The target is the tellurite resistance protein TerB from Bacteroidales, possibly a single domain of it.

Target sequence: MIKQDFLLVQIEELAKKLAKLLKKKETPGSNTDTLADDCYKDIHLSLQEVQNATAEELTEKVPDWELLELLVKLMLADDRINTDRQQIEKAQQLLYFVQERDRTYSFDRIALAESIRSLLTE

Starting nanobody, numbered sequentially along the chain: QVQLVESGGGLVQAGGSLRLSCAASGRTSSIIAMGWFRQAPGKERDIVAAITMRSGRTYYADSVKGRFTISRDNAKNTVYLQMNSLKPEDTAVYYCNAVDPLSALGPGKGSWGQGTQVTVSS

The predicted pose of the binder on its target:
Amino acid sequence: MIKQDFLLVQIEELAKKLAKLLKKKETPGSNTDTLADDCYKDIHLSLQEVQNATAEELTEKVPDWELLELLVKLMLADDRINTDRQQIEKAQQLLYFVQERDRTYSFDRIALAESIRSLLTE
Amino acid sequence: QVQLVESGGGLVQAGGSLRLSCAASGRTSSIIAMGWFRQAPGKERDIVAAITMRSGRTYYADSVKGRFTISRDNAKNTVYLQMNSLKPEDTAVYYCNAVDPLSALGPGKGSWGQGTQVTVSS
């Protein structure tokens, strides 16, 4: 195994919470703020910390690239963040850090990058 | 919301070529990336190639690089997979997939077609 058992459990549980959040967003008018806050708590962050930190500071707080990728997805799913261009640009910077640590060239990574580009060109 | 219909599969001799098509209908303006996956008997469904709809960036699995080419025709909402130098190990059901900005974030990865059979005889 490349990662510790505790870290693997943390990654899996956060991914499950993010999936639940995304499912709830499919319902128009739903509020996902509480689910997003719970996700940030799992990686020892608050919404305010995510919003105020630089990309570099976030990579220091979340050094594991799998958790960092989940943070990127969470930021893009969180309407309190994904409507602010500076925050979307920060998510893009975080994705660059993920790509430096995991050079797997995959559909998931392409789709995530394109989702960010879609938000920035509106 | 998006329907995907694959076509172009069939039986071909090793070294031959096939061109697969995937026509998208419905809410196609939200699609940010489309891809081809394949599933051989007893195997998991694996990514083959993908393309971003706006920028035209492409991805290819190592096993098909240099032999397969993905392309798109935005006027027809259609994606193509040109498969050259086919080998028996390319035998599989080929599935088209499309993602939008939200579905690109989650494990369910958007919309899928019904599949088209490709069989390569030696």

All structures and binding outcomes here come from computation, not measurement.

Problem: The starting nanobody is the first parent, the design a mutant is compared with. Its Ala33, in CDR1, packs against the target's Phe107. What happens on changing alanine 33 to tryptophan?

Solution: Predicted binding is far weaker, and the parent stays. The mutant cannot be placed on the target with confidence, so its contacts are unknown. The bulky indole probably has too little room.

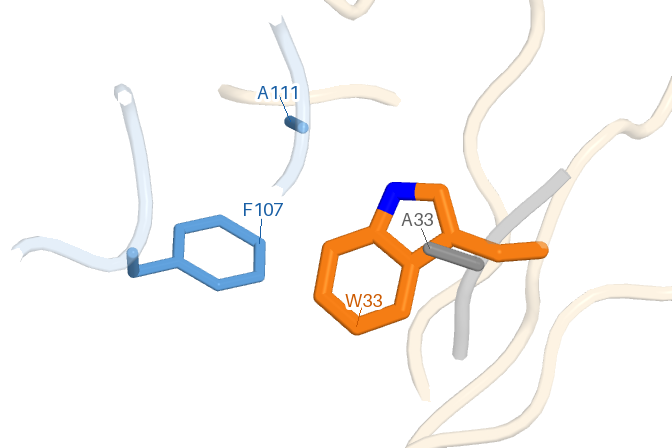
Alanine 33 to tryptophan near Phe107 and Ala111, with the old side chain gray, the new one orange and target residues blue. The close-ups each come from a single predicted structure, whose polar contacts are dashed; the description keeps to bonds found in a majority of the models.

Problem: At the same spot against the target's Phe107, what does alanine 33 to leucine do?

Solution: Predicted binding is stronger, and this mutant becomes the parent. Leu33 keeps the contact with Phe107 and also reaches the target's Ile110 and Ala111. A medium-sized hydrophobic side chain seems to fill space that alanine leaves empty on this helix. Elsewhere, the binder's Asn97 meets Phe107, while its Tyr59 leaves the target's Ser106.

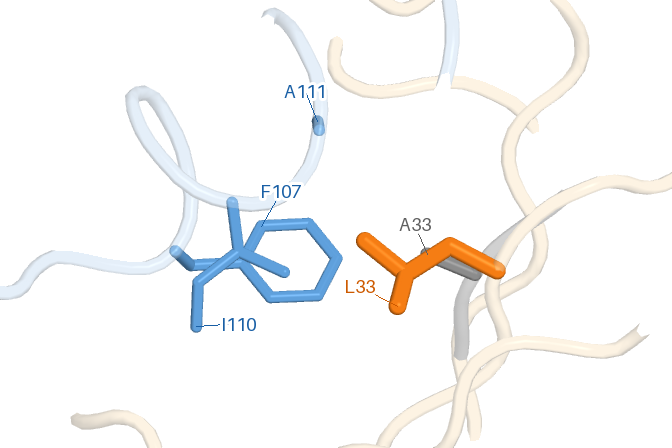
Alanine 33 to leucine, with the target's Phe107, Ile110 and Ala111.

Problem: The binder's Gly108, in CDR3, has no lasting contact with the target. How does glycine 108 to asparagine fare?

Solution: The mutant is predicted to bind more strongly and takes over as parent. Asn108 makes no consistent contact either, so the interface offers no explanation. Replacing a flexible glycine might steady the loop.

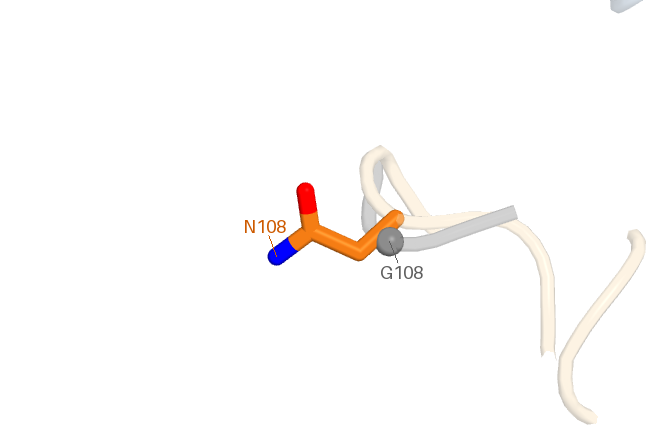
Glycine 108 to asparagine, with no target residue near enough to draw.

Problem: The binder's Pro101, in CDR3, hydrogen-bonds through its backbone to the target's Ser115. What follows from proline 101 to arginine?

Solution: Predicted binding strengthens, so Arg101 joins Leu33 and Asn108 in the parent. Arginine retains the backbone bond, packs against the target's Ser115 and Leu119, and hydrogen-bonds to the backbone of the target's Leu76. Its long stem and polar tip probably pay for the contact that the binder's Leu102 loses with the target's Leu22.

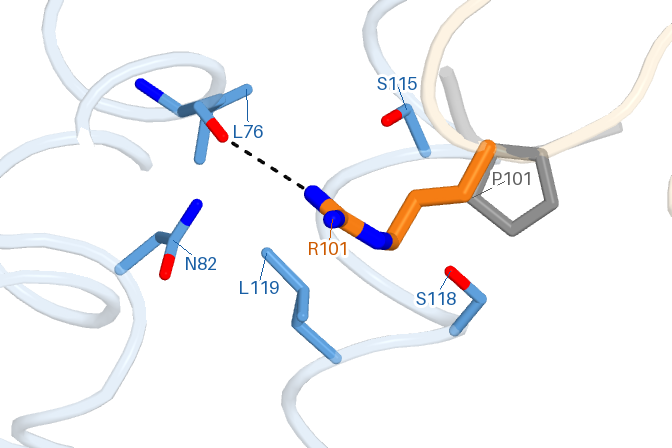
Proline 101 to arginine, with the target's Leu76, Asn82, Ser115, Ser118 and Leu119.

Problem: The parent's Leu33 lies against the target's Phe107, Ile110 and Ala111. What about leucine 33 to phenylalanine?

Solution: Predicted binding is weaker, and leucine stays. The ring touches Phe107 and Ala111 but trades Ile110 for the target's Glu114. The binder's Ala50 also leaves Phe107, although its Lys109 picks up Ala111. Together with the tryptophan result, this suggests a space suited to leucine and awkward for aromatic rings.

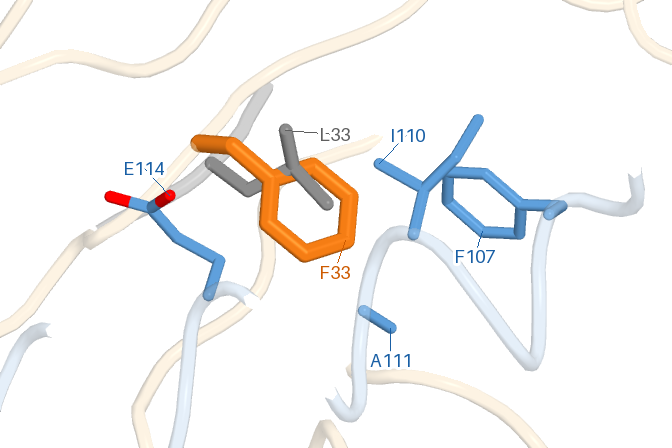
Leucine 33 to phenylalanine, with the target's Phe107, Ile110, Ala111 and Glu114.

Problem: In this parent, Ser55 of CDR2 makes no regular contact with the target. What is the effect of serine 55 to aspartate?

Solution: Predicted binding is about the same, so the mutation is not kept. Asp55 forms a salt bridge with the target's Arg117, but the binder's Arg54 now sits near that same positive charge. Attraction and repulsion may cancel.

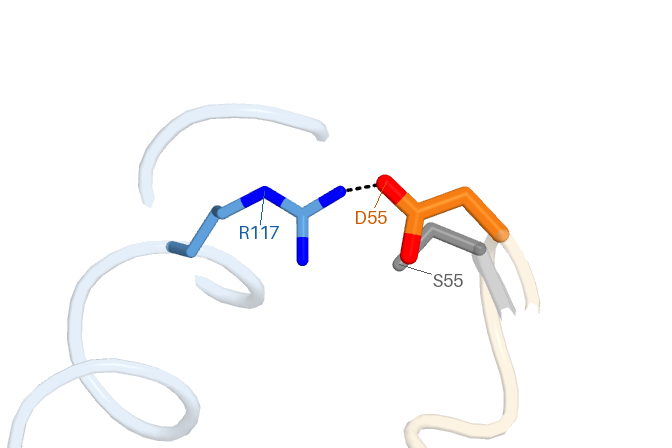
Serine 55 to aspartate, with the target's Arg117.

Problem: The binder's Ala104, in CDR3, rests on the target's Ala111. How does alanine 104 to valine compare?

Solution: Far weaker binding is predicted, and alanine remains. Valine still touches Ala111, but the binder loses packing of Arg54 on the target's Thr121 and of Lys109 on its Phe107, along with the bond from Arg101 to its Leu76. The branched side chain probably pushes the loop away from a close fit.

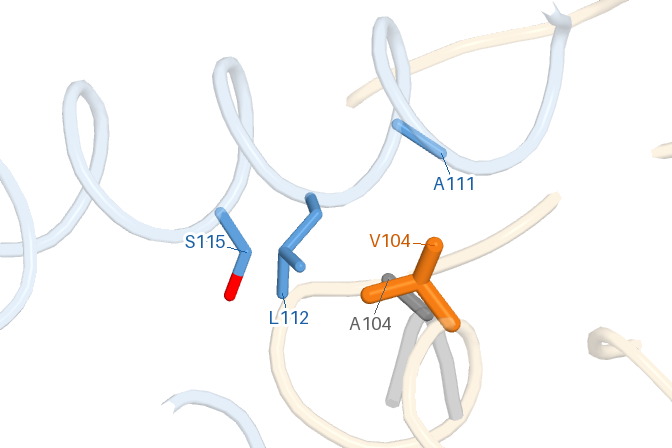
Alanine 104 to valine, with the target's Ala111, Leu112 and Ser115.

Problem: The parent's Arg101 contacts the target's Leu76, Ser115 and Leu119. What comes of arginine 101 to asparagine?

Solution: Predicted binding weakens, leaving the parent in place. Asn101 keeps the backbone bond to Ser115 and adds a side-chain bond to it, but seems too short for Leu76 and Leu119. The binder's Arg54 and Pro107 also stop packing on the target's Thr121 and Ala19, respectively.

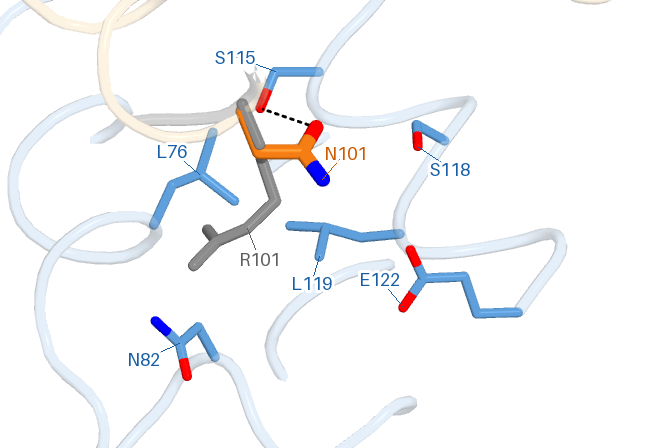
Arginine 101 to asparagine, with target residues including Leu76, Ser115 and Leu119.

Problem: With the same contacts to the target's Leu76, Ser115 and Leu119 in the parent, what does arginine 101 to threonine give?

Solution: This mutant is also predicted to bind more weakly and is set aside. Thr101 keeps the backbone bond and packing at Ser115 but misses Leu76 and Leu119, again suggesting too little reach. The binder's Leu102 regains the target's Leu22, while its Arg54 loses packing on the target's Thr121.

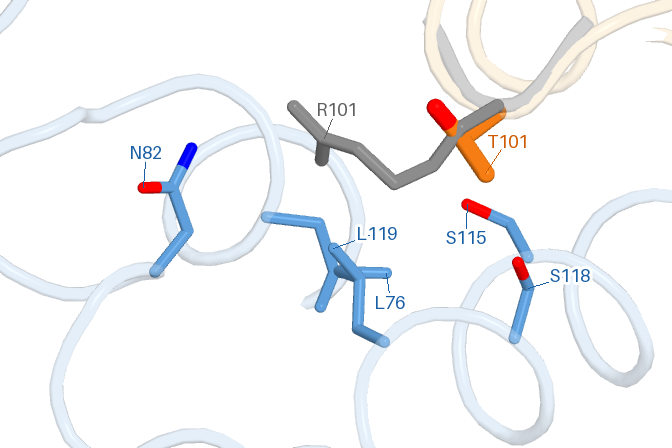
Arginine 101 to threonine, with target residues including Leu76, Ser115 and Leu119.

Problem: Starting again from the arginine that spans the target's Leu76, Ser115 and Leu119, how does arginine 101 to tyrosine do?

Solution: Predicted binding is weaker, so arginine is retained. Tyr101 packs on all of these residues and bonds to the Leu76 backbone, but its own backbone bond to Ser115 is gone. Length alone seems insufficient: flexible arginine may be able to reach across while leaving the loop anchored.

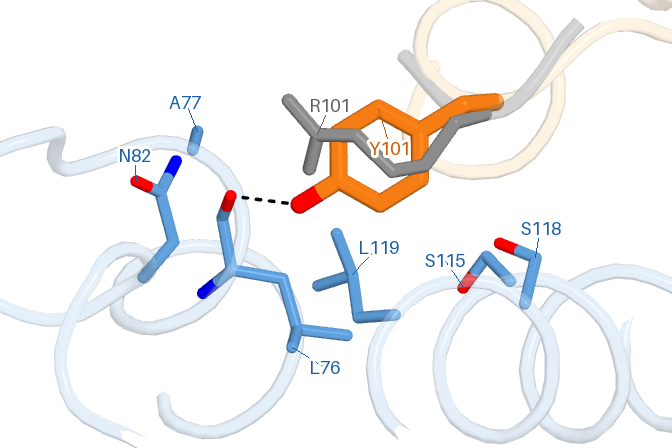
Arginine 101 to tyrosine, with target residues including Leu76, Ala77, Ser115 and Leu119.

Problem: The binder's Leu102, in CDR3, leans on the target's Lys25. What results from leucine 102 to phenylalanine?

Solution: The prediction is weaker binding, and the parent is unchanged. Phe102 keeps Lys25 and adds the target's Ala77. However, the binder's Arg101 exchanges its bond to the target's Leu76 for a salt bridge with the target's Glu122, and the binder's Arg54 loses packing on Thr121. The ring may displace its neighbor from a better position.

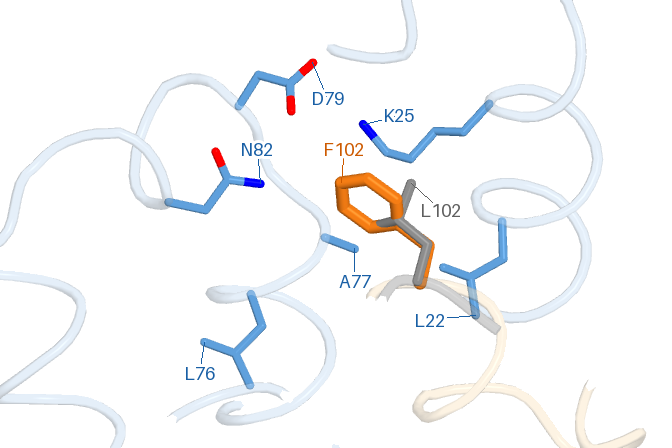
Leucine 102 to phenylalanine, with target residues including Leu22, Lys25, Leu76 and Ala77.

Problem: The binder's Thr52, in CDR2, packs against the target's Glu114. What does threonine 52 to arginine bring?

Solution: Predicted binding hardly moves, and threonine stays. Arg52 keeps the packing and adds a salt bridge with Glu114. The cost of stripping water from the charges and immobilizing a long side chain may offset their attraction.

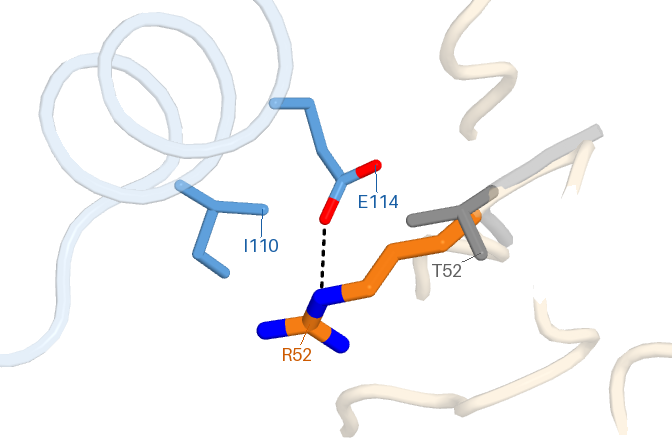
Threonine 52 to arginine, with the target's Ile110 and Glu114.

Problem: The binder's Ile32, in CDR1, sits against the target's Glu114 and Ser115. What happens with isoleucine 32 to valine?

Solution: Predicted binding becomes far weaker, and the mutation is dropped. Val32 reaches only Glu114. The binder's Arg101 loses its bond to the target's Leu76 and gains one to its Ser118, while the binder's Arg54 loses packing on Thr121. Isoleucine's extra carbon may both cover Ser115 and support the neighboring loop.

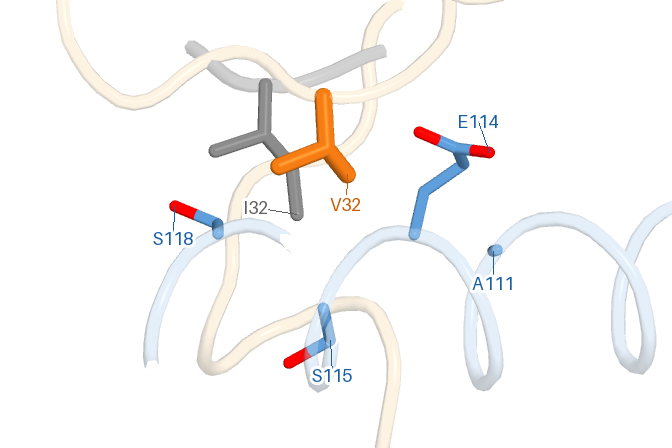
Isoleucine 32 to valine, with the target's Ala111, Glu114, Ser115 and Ser118.

Problem: The binder's Leu105, in CDR3, nestles among the target's Leu22, Lys73, Leu76 and Ala77. How does leucine 105 to phenylalanine turn out?

Solution: The mutant is predicted to bind far more weakly, so the parent stands. Of those partners Phe105 keeps only Lys73, turning instead to the target's Ala111 and Leu112. The binder's Arg54, Ala104 and Pro107 lose packing contacts, though its Leu102 gains Ala77. The ring apparently fits this hollow poorly and shifts the loop.

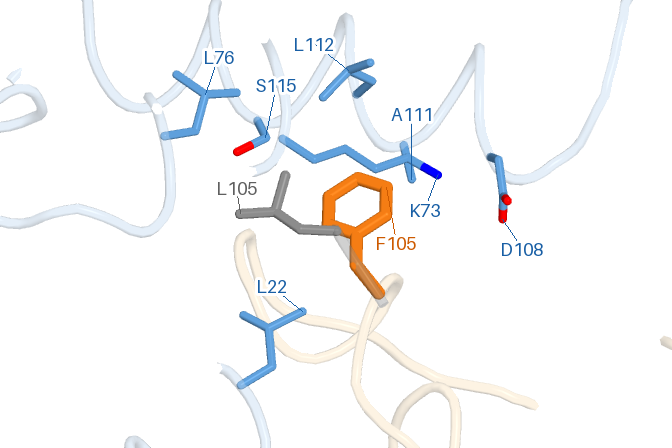
Leucine 105 to phenylalanine, with target residues including Leu22, Lys73, Leu76, Ala111 and Leu112.

Problem: The binder's Arg57, in CDR2, lies near the like charge of the target's Arg117. What does arginine 57 to tryptophan do?

Solution: Predicted binding is much the same, and arginine remains. Trp57 removes the charge pairing and packs on the target's Ile110, and the binder's Asn97 touches the target's Phe107. The contacts do not explain why this brings no gain.

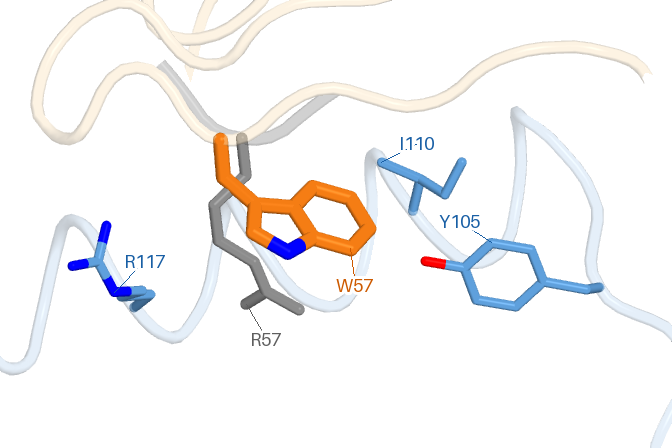
Arginine 57 to tryptophan, with the target's Tyr105, Ile110 and Arg117.

The best design carries alanine 33 to leucine, glycine 108 to asparagine and proline 101 to arginine. Its predicted binding is far stronger than that of the starting nanobody.

Final sequence: QVQLVESGGGLVQAGGSLRLSCAASGRTSSIILMGWFRQAPGKERDIVAAITMRSGRTYYADSVKGRFTISRDNAKNTVYLQMNSLKPEDTAVYYCNAVDRLSALGPNKGSWGQGTQVTVSS

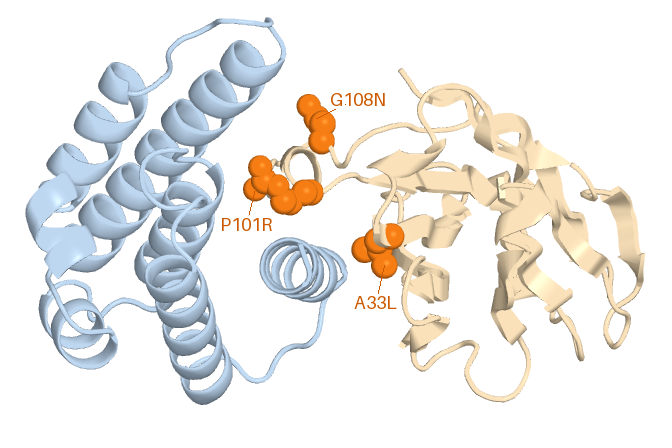
The final complex, with the target pale blue, the binder pale orange and the changed side chains as orange spheres.

On this target, the predictions favor closely fitted hydrophobic side chains. The target's Phe107 is surrounded by the binder's Leu33, Phe37, Ile47 and Ala50, with leucine at 33 also covering Ile110 and Ala111. The binder does best with isoleucine at 32 against Glu114 and Ser115, a small alanine at 104 against Ala111, leucine at 102 on Lys25, and leucine at 105 among Leu22, Lys73, Leu76 and Ala77. Position 101 favors long, flexible arginine, which reaches Leu76 and Leu119 while keeping the backbone bond to Ser115. Asparagine is preferred to glycine at 108, for reasons unclear.

In the binder, the predictions argue against aromatic rings at 33, 101, 102 and 105, short side chains at 101, and valine at 32 or 104. New salt bridges from 52 or 55, or tryptophan at 57, leave predicted binding about where it is.